# Tuning a helical minibinder against an ArsR-family regulator

The starting design is a 75-residue, four-helix minibinder modelled against an ArsR-family DNA-binding transcriptional regulator from Sphingomonas. All structures and binding effects here are predicted by computation, with nothing measured at the bench.

Target: MTKHRHQLAALDSDFLKVLAGRTRIMLLWELYEGEKSVGDVAKAINIQDTAASQQLSILKAAGLVSTRREGQRTFYSLVNEDARQLLAAVREMTMKSEAEAVE

Starting binder: SEAAEREIFLRRKKAIKKLLKQLAKRKGPGSEFGKLNREFNEADKKNDEKKLKEIIQIMHDFLKEQFSFLFEGVQ

This is the structural model for those sequences.
């Protein structure tokens, strides 16, 4: 069991670098269910619009999110399926209180 | 509680099934992810929950190794 963990291939280093930021992961989780404007995601994770925009630009350059313009607003959406499934799995492995609260 | 544990297991099973499918596709059927994907699907077909939990633990440890800051910090 333990030796097989070390034999699992790591994900691409560039892909992991993009996901290695706490703010970037939080932004991706906010985009998981659908697109959001820069203002909406910034508000959701309690950061400044400019900080959110800077991090989302990094995610876009890495191919993890795409944009749609509507007037002066920019909407971001999560488009990378590998990232989507990684994020979903990480969320399920780290989130226990919601299921316990149902009891 | 038993109901809460069952719900967590089913949610984790669903997420890991999808993740293994994507990783097997990305790394190829001959990879360790390809092997784990086949083992997971076989265990699911047989309702072998002990084996499913073992593979889920393997994937948990893999994710924790790759994204350790997410498993230590507050979301």
């Amino acid at each position: 069991m333990t030796k097989h963990r070390h034999q699992l291939a790591a994900l691409d280093s560039d892909f992991l670098k993009v996901l290695a930021g706490r703010t970037r992961i939080m932004l991706l989780w906010e985009l998981y269910e659908g697109e959001k404007s820069v203002g909406d995601v910034a508000k959701a994770i309690n950061i400044q619009d400019t900080a959110a925009s800077q991090q989302l630009s990094i995610l876009k350059a890495a191919g993890l999110v795409s944009t749609r313009r509507e007037g002066q607003r920019t909407f971001y959406s999560l488009v990378n399926e590998d990232a989507r499934q990684l994020l979903a799995a990480v969320r399920e492995m780290t989130m226990k209180s919601e299921a316990e609260a149902v009891e | 509680s038993e109901a809460a544990e069952r719900e967590i297991f089913l949610r984790r099973k669903k997420a890991i099934k999808k993740l293994l499918k994507q990783l097997a596709k990305r790394k190829g059927p001959g990879s360790e992810f390809g092997k784990l994907n086949r083992e997971f699907n076989e265990a699911d077909k047989k309702n072998d929950e002990k084996k499913l939990k073992e593979i889920i633990q393997i994937m948990h440890d893999f994710l924790k190794e790759q994204f350790s800051f997410l498993f230590e910090g507050v979301q």

Binder helix 1 lies along the target helix that runs from Glu81 through Met93. Helix 2 meets target Gln7 and Leu8, while helices 3 and 4 and the loop between them cover a hydrophobic surface including target Leu16, Ile25, Leu86 and Val90. Each mutant is made from, and compared with, the best design so far, called the reference.

## 1. Q22R + F67N

This pair is expected to enhance affinity. Binder Arg22 turns a hydrogen bond with target Asp82 into a salt bridge, a natural fit for an acidic patch. In the binder's loop, Asn67 trades phenylalanine's contacts with target Leu16, Leu19 and Leu86 for a hydrogen bond to the backbone of target Leu19. The whole binder also shifts, and neither mutation can take sole credit. This becomes the reference.

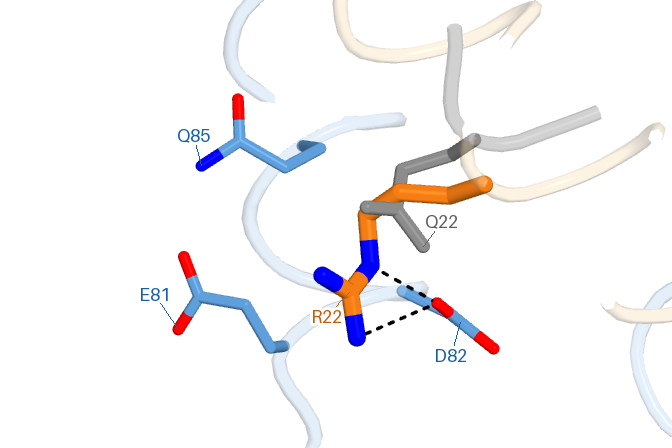
Q22R beside target Glu81, Asp82 and Gln85, with the old side chain gray, the new one orange and target residues blue. Dashes in these pictures mark polar contacts in a single prediction; the discussion ignores those that don't recur across predictions.

## 2. A15V + V74A

Together these are expected to reduce affinity, so the reference stands. In binder helix 1, Val15 touches target Ala89 and Glu92 just as alanine does. In helix 4, Ala74 keeps target Trp29 and Thr94 but loses Arg91. Either that lost reach or the extra bulk at position 15 could be responsible.

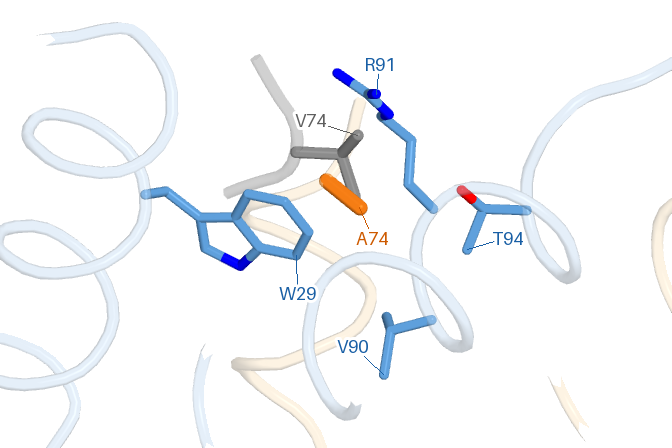
V74A with target Trp29, Val90, Arg91 and Thr94.

## 3. K35Q + N67V

Reduced affinity is predicted, and both mutations are dropped. Binder position 35, in helix 2, has no lasting target contact either way. Val67 gives up the backbone hydrogen bond to target Leu19 and leans on target Ile25 and Val90. Nearby, binder Leu70 loses target Leu86 and its backbone hydrogen bond to Trp29, so valine may fit poorly with these particular neighbours.

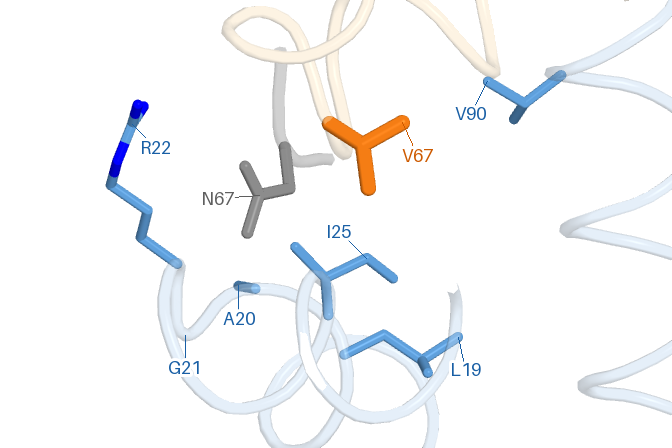
N67V with target residues including Leu19, Ile25 and Val90.

## 4. E65I + L70M

This mutant is expected to reduce affinity and is set aside. Ile65 removes a salt bridge between binder helix 3 and target Arg5. In helix 4, Met70 keeps target Ile25 and Leu86 and adds Val90, but its backbone no longer bonds to Trp29. The added hydrophobic contact apparently does not repay the polar losses.

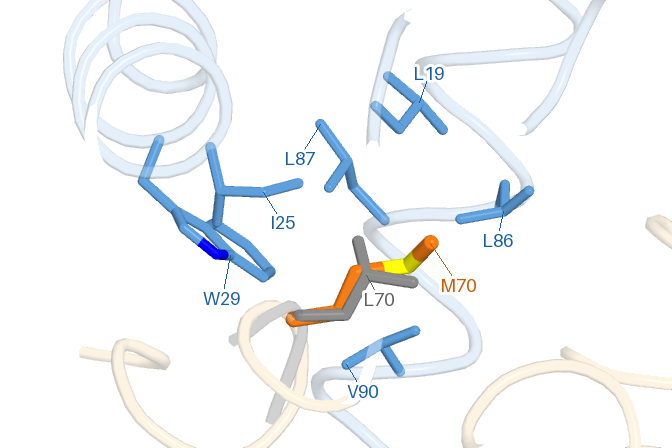
L70M among target residues including Ile25, Trp29, Leu86 and Val90.

## 5. K27Y + E65A

Predicted affinity is essentially unchanged, and the reference stays. In binder helix 1, Lys27 touches target Leu11 and bonds to its backbone, whereas Tyr27 bonds to target Ser13. Ala65 loses the salt bridge to target Arg5. Either both changes matter little or they cancel.

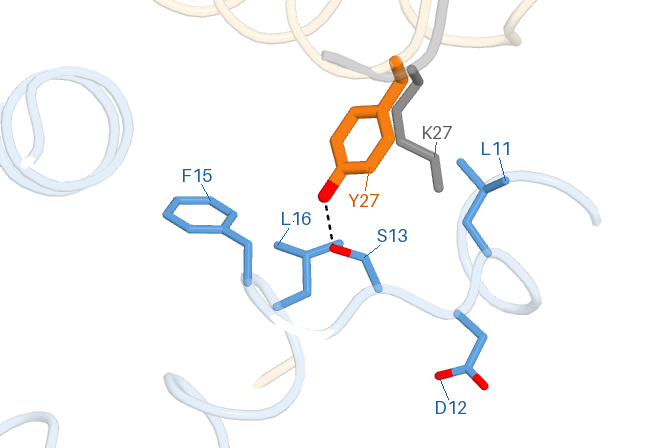
K27Y near target Leu11, Asp12 and Ser13.

## 6. R12S + L19K

A large reduction in affinity is expected, so neither is kept. The mutant cannot be placed reliably on the target, leaving only the old contacts to reason from. In binder helix 1, Arg12 bonds to the backbone of target Glu92 and Met95, and Leu19 rests against target Leu86 and Ala89. Serine is probably too short for the first job, and lysine brings a charge to a hydrophobic site.

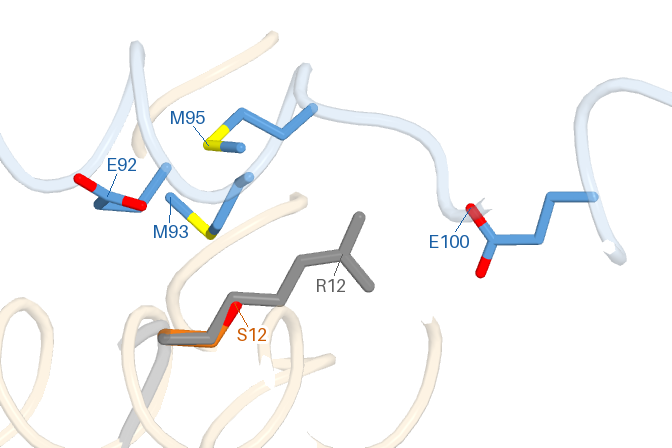
R12S laid onto the earlier design's pose, with target Glu92, Met93, Met95 and Glu100.

## 7. F69L + L70Y

These helix 4 mutations are expected to reduce affinity and are not carried forward. Binder Leu69 keeps target Arg22 but loses Ile25. The larger Tyr70 adds target Leu19 and Val90, yet loses the backbone hydrogen bond to Trp29. As with methionine, a longer side chain here may push the backbone out of position.

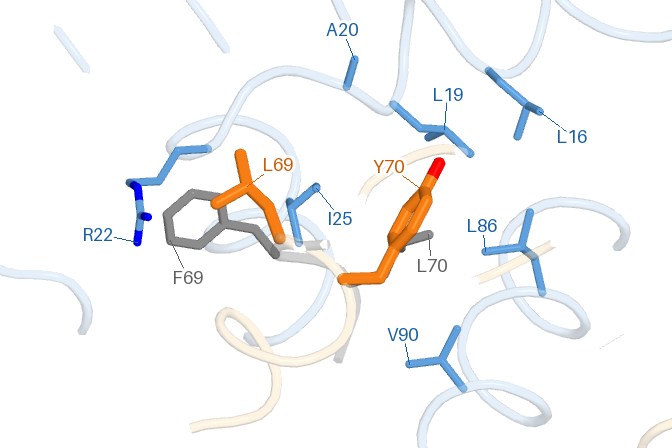
L70Y and F69L with target residues including Leu19, Arg22, Ile25, Leu86 and Val90.

## 8. K27Y + Q66H

Enhanced affinity is expected, making this the new reference. Binder Tyr27 leaves target Leu11 to lie against Ser13 and hydrogen-bond with it. In helix 3, Gln66 only grazes target Asp12 and Leu16, while His66 settles against target Ala9. Since K27Y brings no net gain in mutant 5, it is tempting to credit histidine, but E65A could have masked a benefit there.

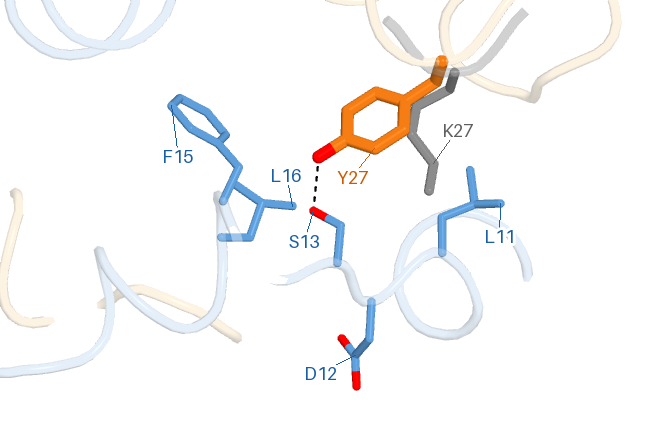
K27Y with target Leu11, Asp12, Ser13, Phe15 and Leu16.

## 9. I8L + K35Q

The pair is expected to leave affinity about where it is, and is not adopted. In binder helix 1, Leu8 keeps isoleucine's contacts with target Met95 and Ser97 and adds Lys96. Gln35 loses only a faint contact with target His4. Both look like mild changes at the rim of the interface.

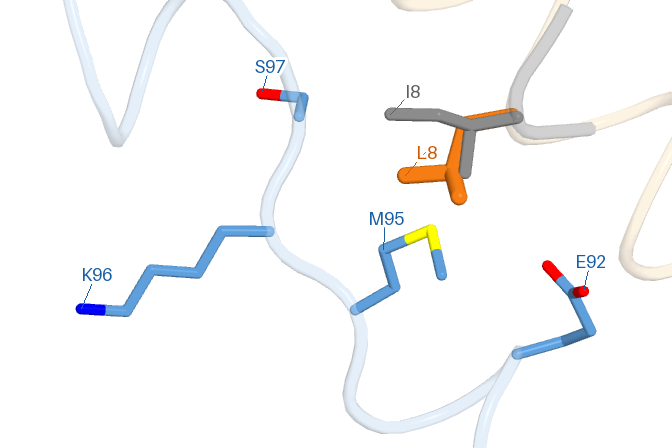
I8L beside target Glu92, Met95, Lys96 and Ser97.

## 10. I8L + L70A

Here the prediction is reduced affinity, so the reference holds. Binder Leu70 touches target Ile25, Leu86 and Val90 and bonds through its backbone to Trp29, whereas Ala70 merely brushes target Val90 and Thr94. Binder Leu8 also loosens from target Met95 and Ser97, and binder Glu72 loses its salt bridge to target Arg22. Because I8L is tolerated in mutant 9, alanine in this setting is the likelier cause.

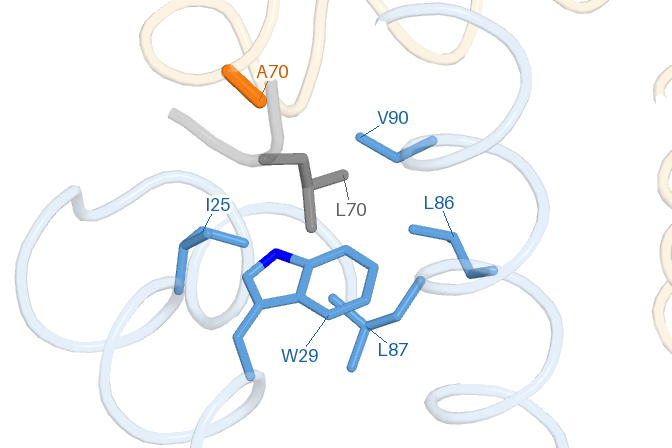
L70A facing target Ile25, Trp29, Leu86, Leu87 and Val90.

## 11. L19M + F71A

This combination is expected to reduce affinity sharply and is discarded. Ala71 removes the ring that binder helix 4 rests on target Val90 and Thr94. The binder changes position, and its Met19 meets target Met93, where leucine meets Leu86 and Ala89. Two likely hydrophobic anchors change at once, so their effects cannot be separated.

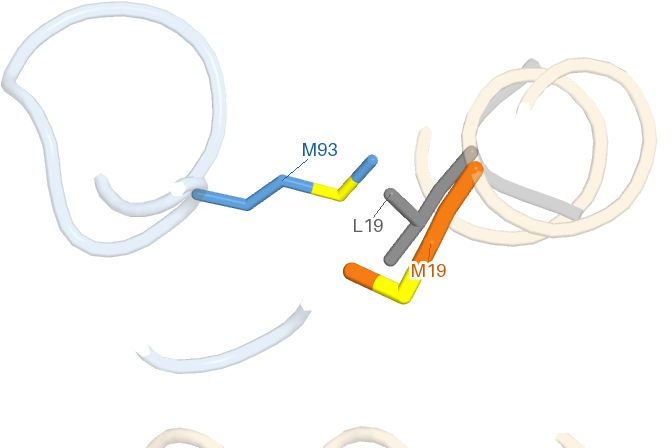
L19M with target Met93, the old binder laid onto the new pose.

## 12. I58Y + F69H

No appreciable change in affinity is predicted, and the reference remains. In binder helix 3, Tyr58 loses isoleucine's contact with target His4. His69 keeps target Arg22 and Ile25 while letting go of Ala20 and Gly21. A smaller, more polar ring seems adequate here.

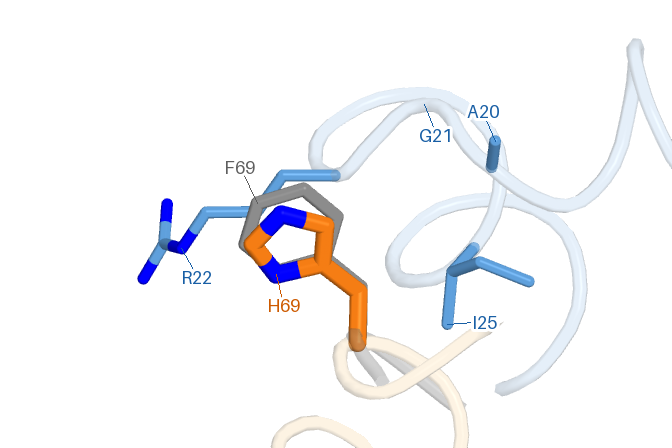
F69H against target Ala20, Gly21, Arg22 and Ile25.

## 13. Q57R + F71R

Affinity is expected to fall steeply, and both are rejected. Binder Gln57, in helix 3, has no stable target contact, but Arg57 puts a positive charge near target Arg5. Arg71 loses phenylalanine's hold on target Val90 and Thr94. Repulsion may contribute, though a second large loss involving binder Phe71 suggests that its ring matters.

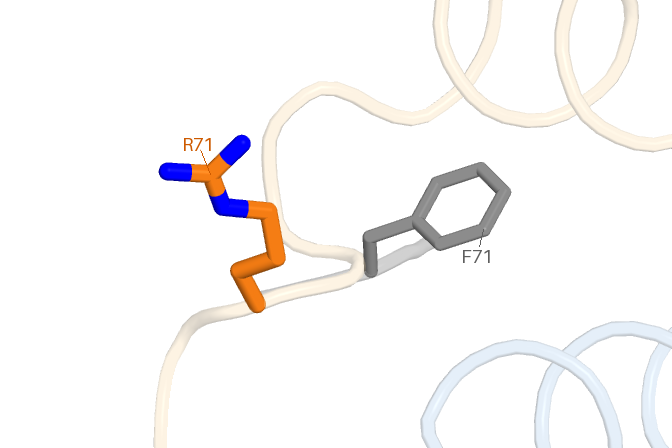
F71R with the old binder laid onto the new pose, and no target residue near enough to draw.

## 14. Y27K + V74E

These mutations are expected to reduce affinity, leaving the reference in place. Binder Lys27 exchanges tyrosine's hydrogen bond to target Ser13 for a salt bridge with Asp12. Glu74 loses valine's contacts with target Trp29 and Arg91 and only skims Met93 and Thr94. Binder Leu70 also loses its backbone bond to target Trp29, so the new carboxylate may unsettle helix 4.

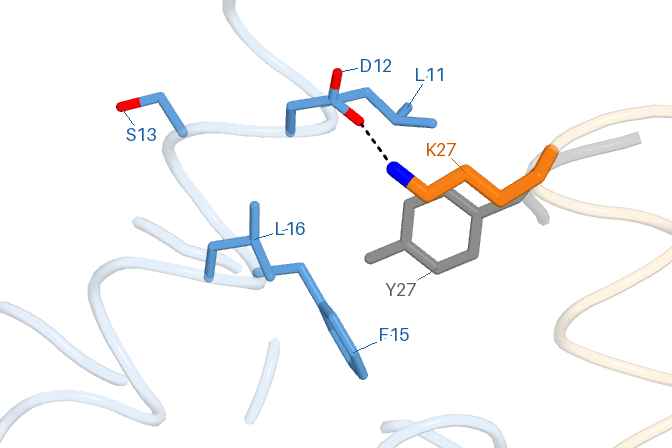
Y27K near target Leu11, Asp12 and Ser13.

## 15. N67V + L70A

This mutant is expected to enhance affinity and becomes the reference. Binder Val67 replaces hydrogen bonds to the backbone of target Leu16 and Leu19 with a hydrophobic contact to that same Leu19. Ala70 loses target Leu86 but retains Ile25, Val90 and the backbone bond to Trp29.

Each mutation appears earlier in a losing mutant (3 and 10), with partners that are neutral when combined (9). A plausible reading is that branched valine and small alanine together let the loop and helix 4 seat in a way neither allows alone. Mutant 3 also lacks Tyr27 and His66, so the comparison is imperfect.

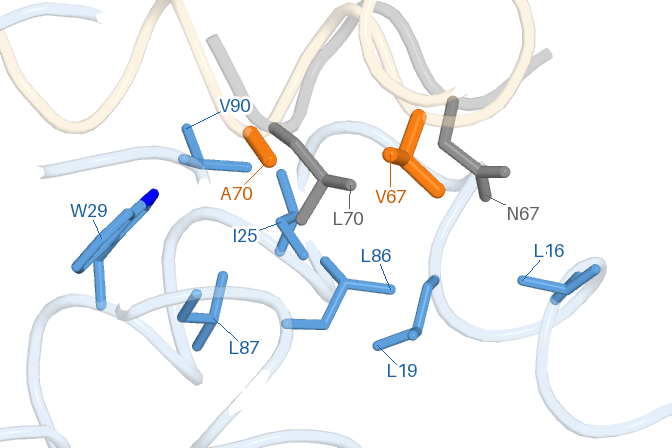
L70A and N67V with target residues including Leu16, Leu19, Ile25, Trp29 and Val90.

## 16. E65K + F69Y

Expected affinity stays level, so neither is retained. In this background, binder position 65 makes no persistent target contact with either charge. Tyr69 lies against target Arg22 as phenylalanine does, and its hydroxyl adds no evident interaction.

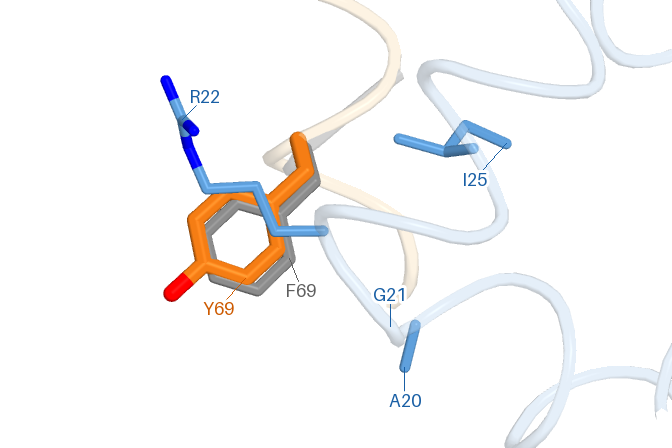
F69Y alongside target Ala20, Gly21, Arg22 and Ile25.

## The best design and what the target wants

Mutant 15 is the best overall, with a confidently modelled interface and far better predicted binding than the start. It carries Q22R + K27Y + Q66H + F67V + L70A.

Final binder: SEAAEREIFLRRKKAIKKLLKRLAKRYGPGSEFGKLNREFNEADKKNDEKKLKEIIQIMHDFLKEHVSFAFEGVQ

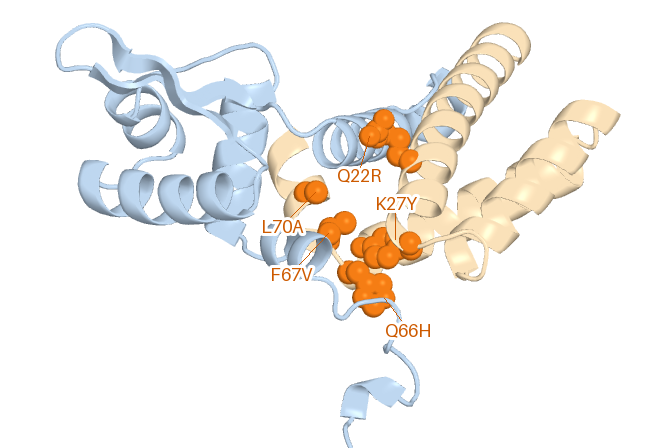
The final complex, with the target pale blue, the binder pale orange and side chains that differ from the start as orange spheres.

Along binder helix 1, the predictions favor arginines flanking a hydrophobic centre. Binder Arg22 and Arg26 pair with target Asp82, and binder Arg11 with target Glu92. Binder Arg12 reaches target Glu100 and the backbone of Glu92, Met93 and Met95. Between these groups, the binder's small Ala15 and nonpolar Leu19 sit against the target helix. Binder Tyr27 and His66 are favored as a pair, although neither keeps a steady contact in the final model, so their role is uncertain.

In the binder's loop and helix 4, the predictions favor Phe71 on target Val90 and Thr94, Val74 against target Trp29, and a ring at position 69 beside target Arg22. Binder positions 67 and 70 are best chosen together, with valine and alanine the preferred pair among those tried, preserving the backbone hydrogen bond to target Trp29.

The predictions argue against side chains longer than leucine at binder position 70, and against alanine or glutamate at 74. The largest predicted losses come from pairs that replace binder Arg12, Leu19 or Phe71, so those are the residues to protect first.